The target is a response regulator receiver domain protein from Leptospira.

Target sequence: MEKLKSDVSIHLGIFDFNMPGLSGINLIRETKKIIKNPKFKLLVLSVEDKPEIISNALFNGADAWMIKPFNNEQLIKQVTELFGSDASL

Starting nanobody, numbered sequentially along the chain like the target: QVQLVQSGGGLVQAGGSLRLSCAASVRGASVVLLGWYRQAPGKQRELVADIDDDMIPYYADSGKGRFTISRDNAKNTVYLQMNRLKPEDTAVYYCHALVKNGIYEIAWGQGTQVTVSS

Predicted starting complex, target first:
């Protein structure tokens, strides 16, 4: 029990932004500074679809961006694929 | 999945010109933006220019008026014509693509060195 608790690490963060302006970009950067796990992935969920906003977020540390709306099956599939090419756990 | 293959670059005298190319090979994805970032020694990577699939370009201030970006959507290839080059343009230039396949992700090219001698 204690050994299993000590092996838990954070591999996924999910940010749900309706309009991730400048403060949202800063939060993305700060999250990547705090979480040192190189396997950690940051997924942004948003209604925002402007390419320049999405590109800026990915450049600043987000690993993927998913546009709302979506169902649970779509979300699970995309999260799984986000780890798929590097998911040697 | 997207792969970006760059060509062009090299050594040029100040005032000269270079043309960069980047071909995107896509499978099951659409390429929303194509363009370039650059990284000079000791500096952070910065946007130079990009162009969307409607052929609408965006230029960062550093190359505005000297650089021209264009895109061939049939070939998923983007071109950057760089004129009146300055030593300050010396950097590794990275092709980038914003790709959509269920989610949005960025893909990067391998990088190409541009060196502008005074």
């Amino acid at each position: 029990m204690e050994k299993l608790k000590s092996d838990v690490s954070i591999h996924l963060g999910i940010f749900d932004f309706n309009m991730p302006g400048l403060s949202g970009i800063n939060l993305i950067r700060e999250t990547k500074k705090i979480i040192k796990n190189p396997k950690f992935k940051l997924l942004v969920l948003s209604v925002e679809d402007k390419p320049e906003i999405i590109s800026n977020a990915l450049f600043n540390g987000a690993d993927a961006w998913m546009i709302k709306p979506f169902n649970n099956e779509q979300l699970i599939k995309q999260v799984t694929e986000l780890f798929g090419s590097d998911a040697s756990l | 999945q997207v792969q970006l293959v760059q060509s062009g670059g090299g050594l040029v005298q100040a005032g000269g010109s270079l043309r960069l190319s980047c071909a995107a090979s896509v499978r099951g994805a659409s390429v929303v933006l194509l363009g370039w970032y650059r990284q000079a020694p000791g500096k952070q990577r910065e946007l130079v220019a990009d162009i969307d699939d409607d052929m609408i370009p965006y230029y960062a201030d550093s190359g505005k008026g000297r650089f021209t970006i264009s895109r061939d959507n049939a070939k998923n290839t983007v071109y950057l014509q760089m004129n009146r080059l300055k030593p300050e343009d010396t950097a590794v230039y990275y092709c980038h693509a914003l790709v959509k396949n269920g989610i949005y992700e960025i893909a990067w090219g391998q990088g190409t060195q541009v060196t502008v001698s005074s």

None of these binders has been made or assayed, and all structures and binding effects are computed.

## Mutant 1: Glu105 to Asn

Changing Glu105 to Asn in the binder's CDR3 leaves predicted affinity about the same. The glutamate rests against target Ala64, while the shorter, neutral asparagine only grazes target Leu58 and Asp63. Neither the negative charge nor that contact seems essential. The starting design remains the parent sequence.

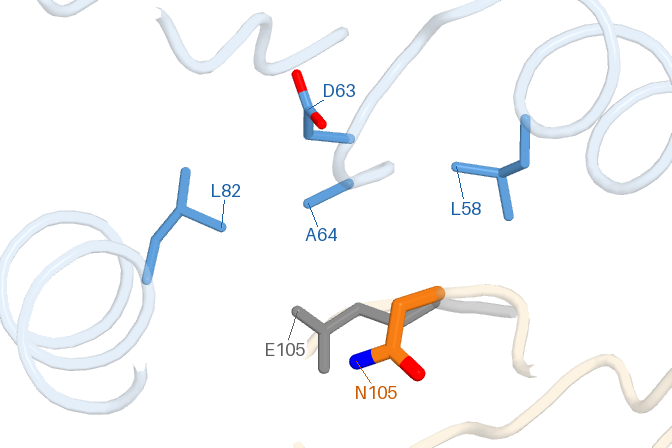
Glu105 to Asn near target Leu58, Asp63 and Ala64, with the old side chain gray, the new one orange and the target's residues blue. Each close-up shows one of several predicted models, with close polar atoms joined by dashes; the text counts only contacts that most of the models share.

## Mutant 2: Ile106 to Val

Ile106 to Val, also in CDR3, is disfavored by the calculation. The isoleucine lies against Leu58 on a target helix, and with valine the binder has no reliable placement. Valine is one carbon shorter and may fall short of this hydrophobic surface. Ile106 stays.

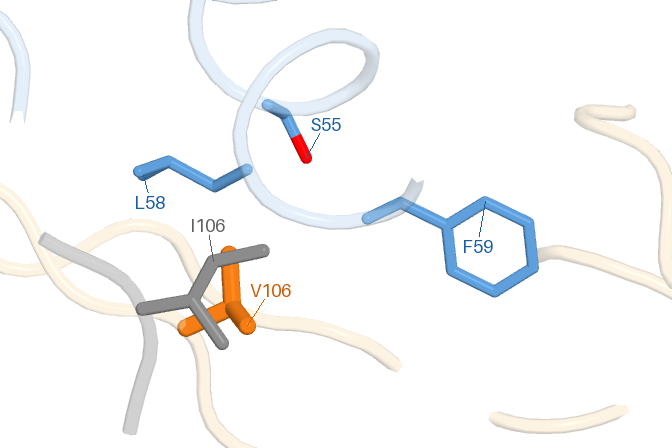
Ile106 to Val beside target Ser55, Leu58 and Phe59.

## Mutant 3: Tyr104 to Met

With CDR3 Tyr104 changed to Met, predicted affinity is essentially unchanged. The tyrosine contacts target Ile54, Trp65 and Ile67, and its backbone hydrogen-bonds to that of Trp65, on a target strand. Methionine loses Ile67 but keeps the rest, which suggests that a flexible hydrophobic chain can stand in for the ring. The parent sequence keeps tyrosine.

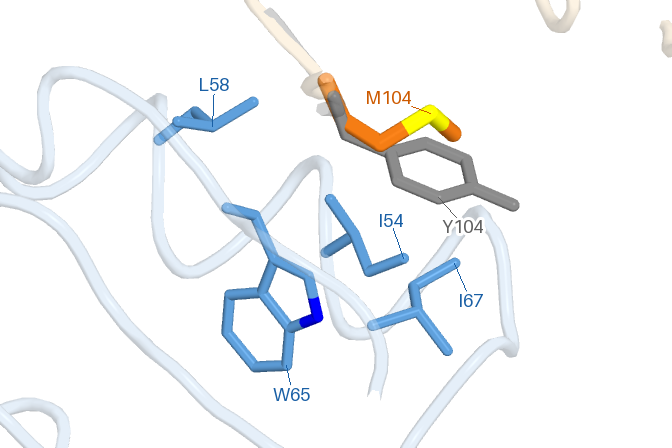
Tyr104 to Met among target Ile54, Trp65 and Ile67.

## Mutant 4: Ile103 to Leu

Ile103 to Leu in CDR3 gives higher predicted affinity. Leucine keeps the isoleucine's contacts with target Ala64, Met66 and Gln78, reaches target Leu82, and gains a hydrogen bond from its backbone to Gln78. Moving the branch away from the backbone probably helps the side chain settle between the target's strand and helix. Leu103 enters the parent sequence.

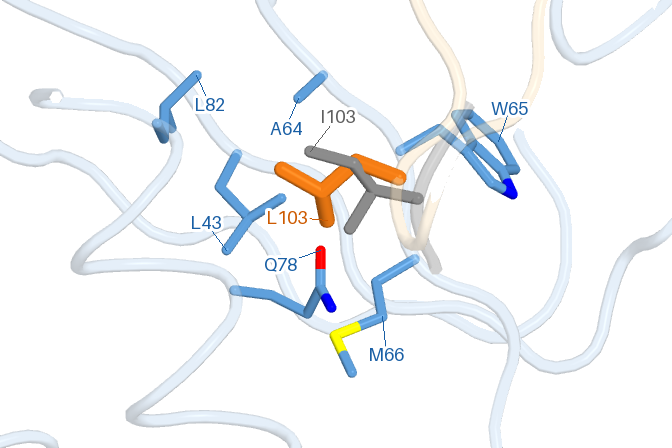
Ile103 to Leu with target Ala64, Met66, Gln78 and Leu82.

## Mutant 5: Gly102 to Leu

When CDR3 Gly102 becomes Leu, the modelled interface deteriorates sharply. The glycine only brushes target Gln78, and the mutant settles into no dependable pose. So light a contact does not explain the loss, but the loop may need a backbone shape that glycine adopts easily, or lack room for a side chain. Gly102 is retained.

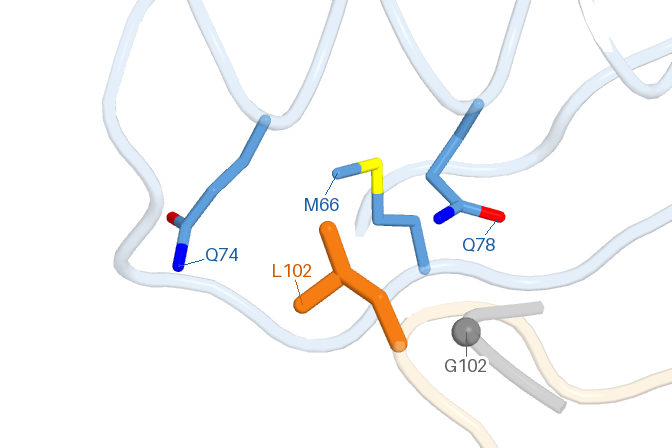
Gly102 to Leu near target Met66, Gln74 and Gln78.

## Mutant 6: Leu98 to Ser, Leu103 to Thr, Tyr104 to Trp

This mutant combines Leu98 to Ser, Leu103 to Thr and Tyr104 to Trp in CDR3, and its predicted affinity is much lower. In the parent sequence, Leu98 covers target Pro51 and Ile54, while Leu103 and Tyr104 lie along the target strand around Trp65. The mutant cannot be placed with confidence. Small polar residues may strip away hydrophobic packing, and tryptophan may crowd its site, but the effects cannot be separated. None is kept.

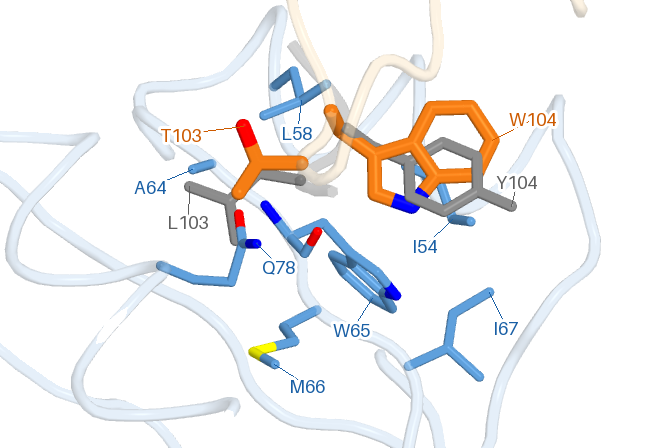
Tyr104 to Trp and Leu103 to Thr, laid onto the parent pose near target Ile54, Trp65, Met66 and Gln78.

## Mutant 7: Leu33 to Ile, Leu98 to Phe, Tyr104 to Leu

The calculation strongly disfavors Leu33 to Ile in CDR1 combined with Leu98 to Phe and Tyr104 to Leu in CDR3. The original leucines both touch target Pro51, and Leu98 and Tyr104 share target Ile54. No trustworthy pose emerges for the mutant. All the replacements are hydrophobic, so shape is a likely problem, though no single mutation can be blamed. The parent sequence stands.

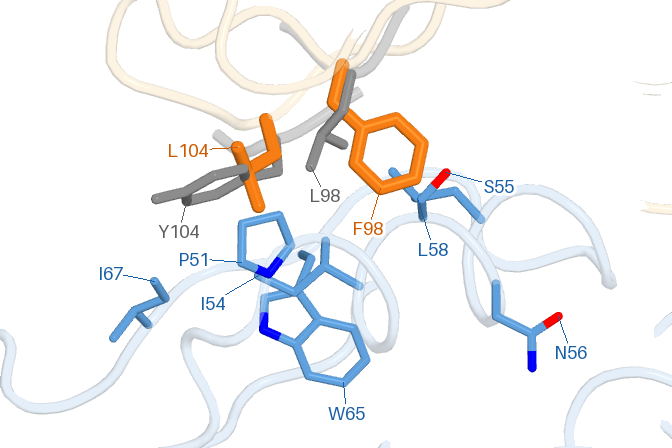
Tyr104 to Leu and Leu98 to Phe, overlaid on the parent pose by target Pro51, Ile54 and Trp65.

## Mutant 8: Ile106 to Leu

On changing CDR3 Ile106 to Leu, the modelled interface improves. Isoleucine contacts target Leu58, whereas leucine spans both Leu58 and Phe59. Its forked tip appears to cover more of this hydrophobic helix face, consistent with the shorter valine faring worse. Leu106 is carried forward.

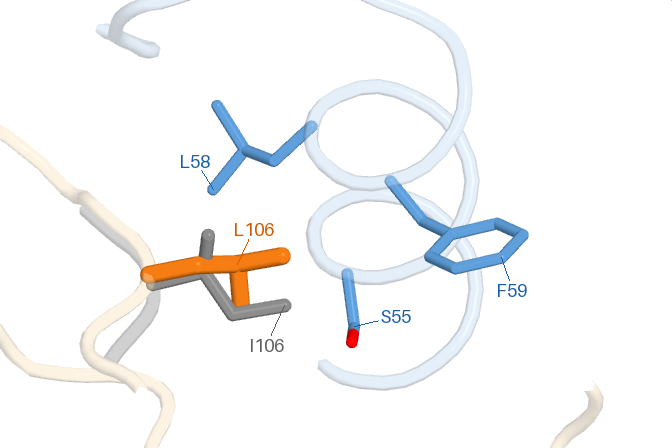
Ile106 to Leu against target Leu58 and Phe59.

## Mutant 9: Leu98 to Trp

Leu98 to Trp in CDR3 makes predicted affinity far lower. In the current parent sequence, the leucine nestles against target Pro51, Ile54 and Ser55. With tryptophan the binding arrangement becomes uncertain, plausibly because the large, rigid ring does not fit against the helix. Leu98 stays.

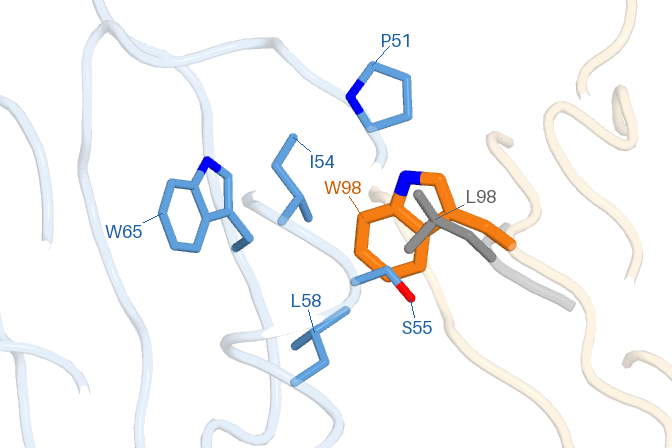
Leu98 to Trp, superimposed on the parent pose beside target Pro51, Ile54 and Ser55.

## Mutant 10: Asn101 to Arg

The calculation is indifferent to Asn101 to Arg in CDR3. Asparagine skims target Gln78, and arginine finds no lasting partner. The binder's Glu105 also loses its contact with target Ala64, at no evident cost. Position 101 seems peripheral, and the mutation is not adopted.

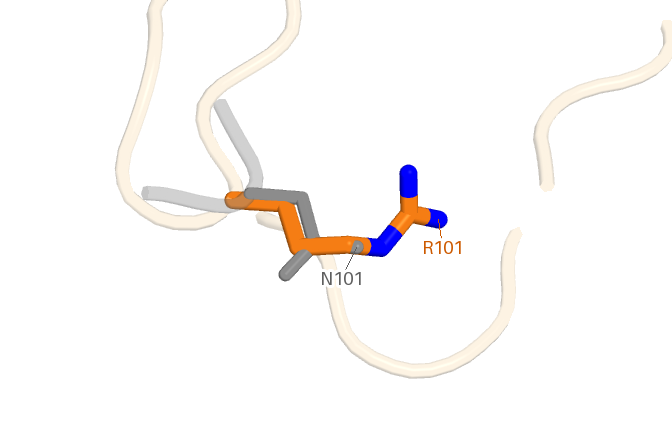
Asn101 to Arg, with no target residue close enough to draw.

## Mutant 11: Ala29 to Phe

Replacing Ala29 with Phe in CDR1 has no clear effect on predicted affinity. Neither residue makes steady contact with the target, so the ring apparently has nothing to bury itself against. The contact between binder Glu105 and target Ala64 again drops out. The parent sequence is unchanged.

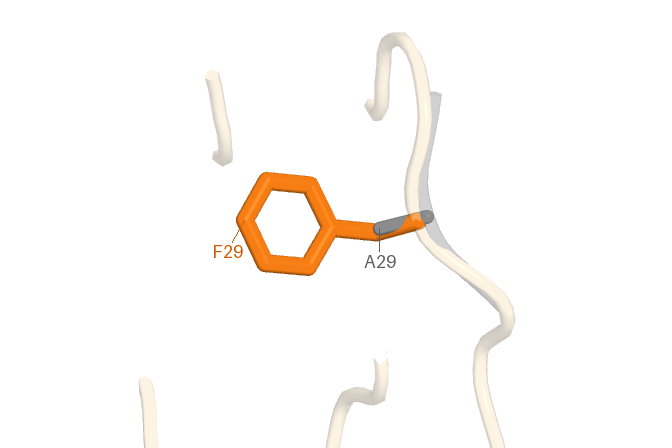
Ala29 to Phe, with no target residue near enough to show.

## Mutant 12: Leu103 to Phe

Predicted affinity is lower for Leu103 to Phe in CDR3. Phenylalanine keeps target Ala64, Gln78 and Leu82, adds target Glu81 and makes a backbone hydrogen bond to Gln78, but it loses target Met66. Binder Glu105 also leaves Ala64, though that was harmless before. The ring seems to sit toward the helix and away from the strand, trading a hydrophobic partner for a charged one. Leu103 remains.

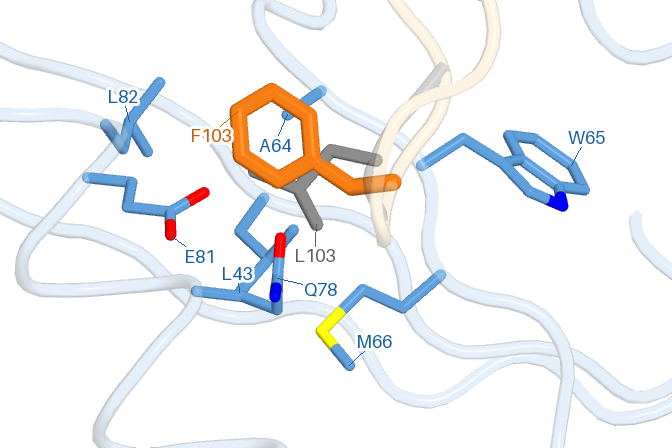
Leu103 to Phe among target Met66, Gln78, Glu81 and Leu82.

## Mutant 13: Asn101 to Ser, Tyr104 to Asp, Leu106 to Lys

With Asn101 to Ser, Tyr104 to Asp and Leu106 to Lys together in CDR3, the modelled interface deteriorates severely. Asn101 hardly meets the target, but Tyr104 and Leu106 cover its hydrophobic Ile54, Trp65, Ile67, Leu58 and Phe59. The mutant has no convincing pose. Burying charges on that surface would be costly and is a plausible cause, although no mutation is isolated here. All are discarded.

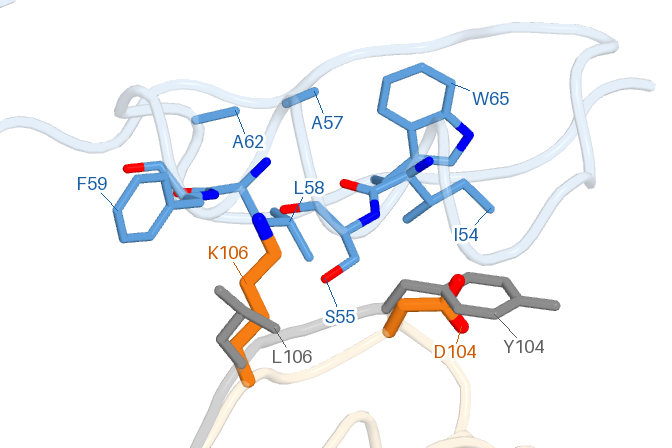
Tyr104 to Asp and Leu106 to Lys, placed on the parent pose near target Ile54, Leu58, Phe59 and Trp65.

## Mutant 14: Tyr104 to Phe

Tyr104 to Phe in CDR3 is neutral in the calculation. Phenylalanine preserves the contacts with target Ile54, Trp65 and Ile67, along with the backbone hydrogen bond to Trp65. As with methionine, the hydroxyl appears dispensable. The parent sequence retains Tyr104.

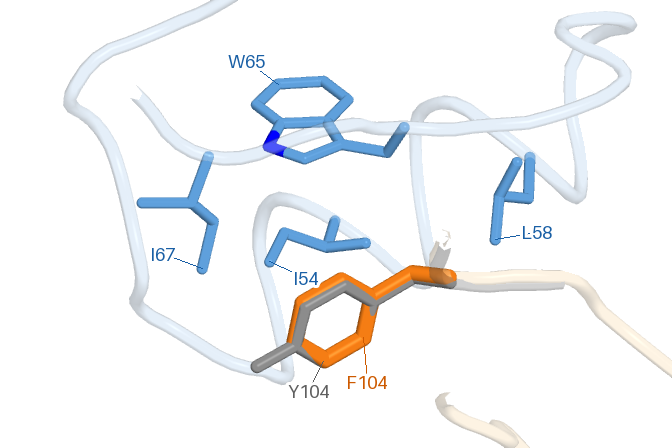
Tyr104 to Phe beside target Ile54, Trp65 and Ile67.

## Mutant 15: Leu98 to Ile

Changing CDR3 Leu98 to Ile results in lower predicted affinity. Isoleucine keeps target Ser55 and picks up Leu58, but gives up Pro51 and Ile54, and binder Leu106 loses target Phe59. Since the two side chains are the same size, branching next to the backbone probably shifts the packing along the helix. Leucine is kept.

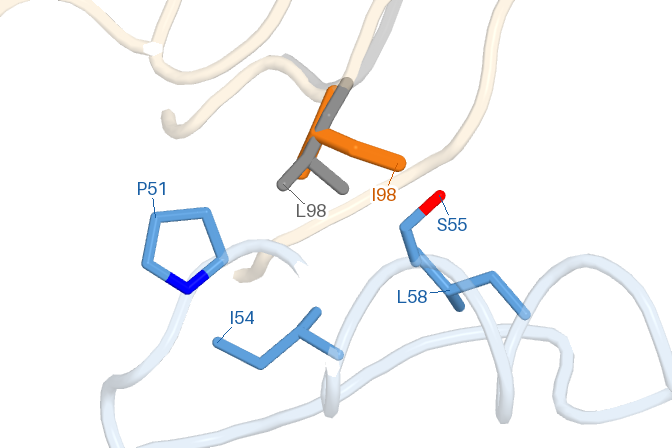
Leu98 to Ile along target Pro51, Ile54, Ser55 and Leu58.

## Mutant 16: Leu106 to Arg

The calculation disfavors Leu106 to Arg in CDR3. Arginine still lies against target Leu58 and hydrogen-bonds to its backbone, but the contact with target Phe59 is gone. The new polar bond apparently does not repay the lost hydrophobic cover. Leu106 stays.

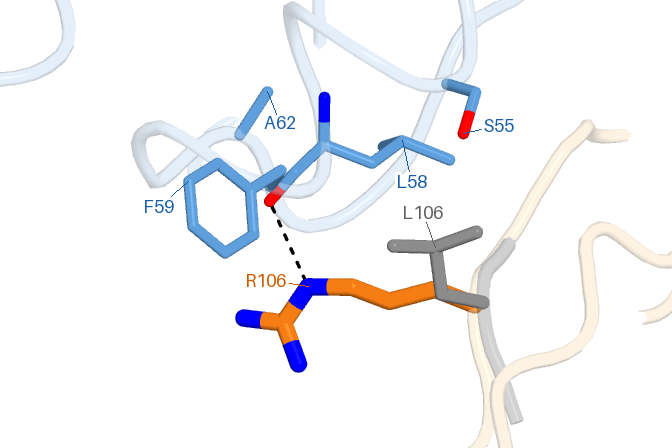
Leu106 to Arg next to target Leu58 and Phe59.

## Mutant 17: Ala29 to Tyr, Asp52 to Thr, Glu105 to Arg

Ala29 to Tyr in CDR1, Asp52 to Thr in CDR2 and Glu105 to Arg in CDR3 together give higher predicted affinity. Neither Ala29 nor Asp52 has a steady target contact, whereas Tyr29 meets target Leu89 and Thr52 meets target Pro51. Arg105 keeps the glutamate's contact with target Ala64 and also reaches Leu89, as does the binder's framework Val2.

The interface thus spreads to the last residue of the target chain shown. The gain cannot be assigned to one mutation, and the neutral result for Phe29 suggests that a ring there is not enough alone. All three join the parent sequence.

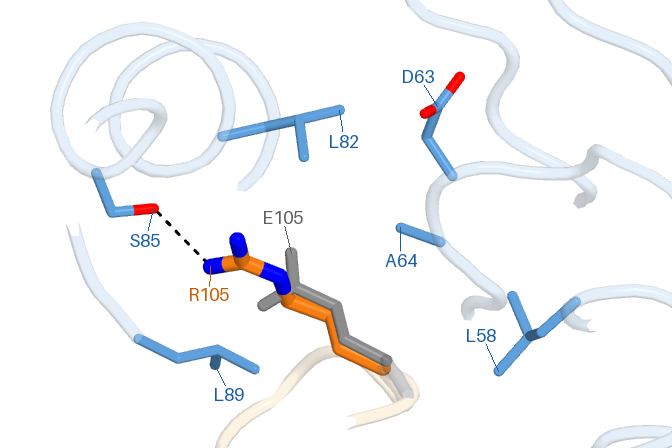
Glu105 to Arg with target Asp63, Ala64 and Leu89.

## Mutant 18: Asp54 to Lys

Predicted affinity holds about level when CDR2 Asp54 becomes Lys. Neither side chain engages the target consistently, which probably explains why reversing the charge matters so little. The mutation is not carried forward.

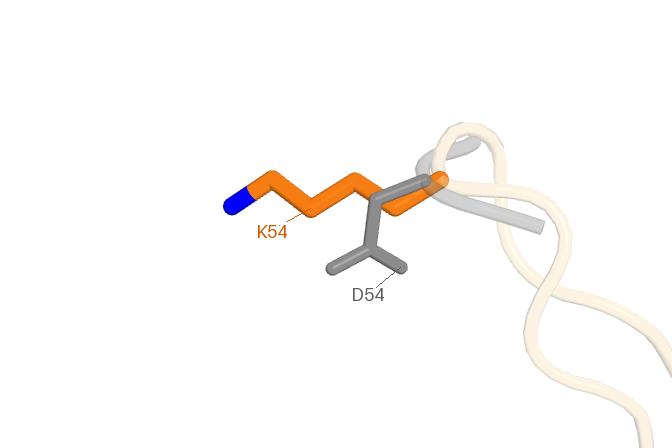
Asp54 to Lys, with no target residue within drawing range.

## Mutant 19: Val32 to Ile, Leu98 to Tyr, Asn101 to Arg

Val32 to Ile in CDR1, with Leu98 to Tyr and Asn101 to Arg in CDR3, is heavily disfavored by the calculation. In the parent sequence, Val32 and Leu98 meet target Pro51, Leu98 also touches Ile54, and Asn101 grazes Gln78. The mutant's placement is unresolved. Arg101 was neutral in an earlier parent, and every mutant with a ring at 98 fares badly, so Tyr98 is the leading suspect, though Ile32 may contribute. None is adopted.

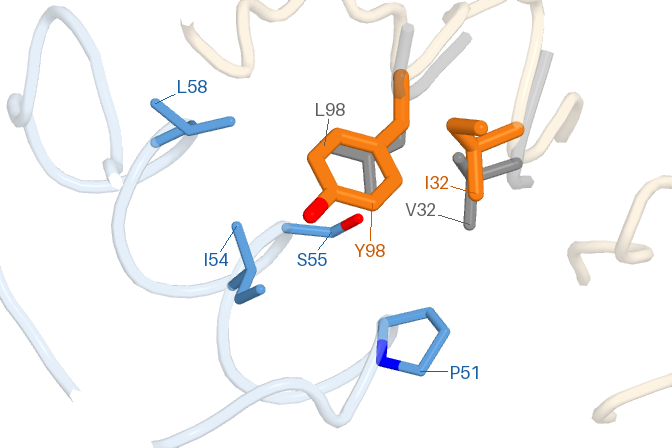
Leu98 to Tyr and Val32 to Ile near target Pro51, Ile54 and Ser55.

## The final design

Mutant 17 is the best overall, carrying Ala29 to Tyr, Asp52 to Thr, Ile103 to Leu, Glu105 to Arg and Ile106 to Leu. Its predicted affinity is much higher than that of the starting design, and its interface is modelled with confidence.

Final sequence: QVQLVQSGGGLVQAGGSLRLSCAASVRGYSVVLLGWYRQAPGKQRELVADITDDMIPYYADSGKGRFTISRDNAKNTVYLQMNRLKPEDTAVYYCHALVKNGLYRLAWGQGTQVTVSS

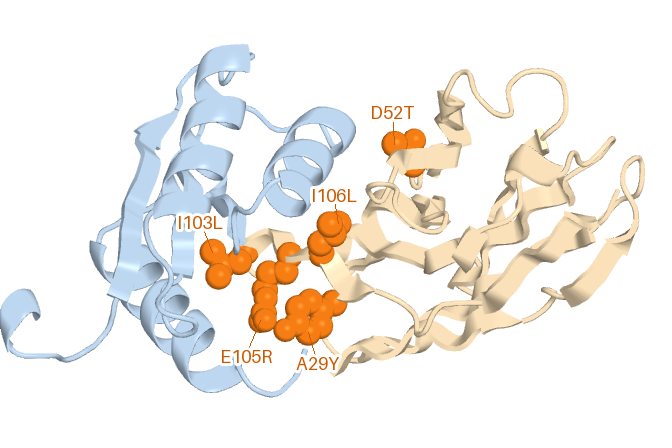
The final complex, with the target pale blue, the binder pale orange and the side chains that differ from the start as orange spheres.

## What the predictions favor

The predictions favor well-fitted hydrophobic side chains in CDR3. Leucine does best of those tried at binder 98, against target Pro51 and Ile54; at 103, against target Ala64, Met66 and Gln78; and at 106, against target Leu58 and Phe59. Its isomer isoleucine does less well at each. Position 104 accepts Tyr, Phe or Met, all of which pack against target Ile54 and Trp65 and keep the backbone hydrogen bond to Trp65.

Around this core, binder Val32, Leu33 and Thr52 surround target Pro51, and framework Tyr37, Arg45 and Trp108 contact target Phe59, although none is varied alone. Binder Tyr29, Arg105 and Val2 gather around target Leu89, with Val2 also forming a backbone hydrogen bond. That patch may differ if the target chain continues in the full protein.

The calculation argues against aromatic rings at binder 98 and 103, a shorter or charged side chain at 106, and replacing Gly102 with a bulky residue. The single mutations tried at binder 29, 54, 101 and 105 make little predicted difference.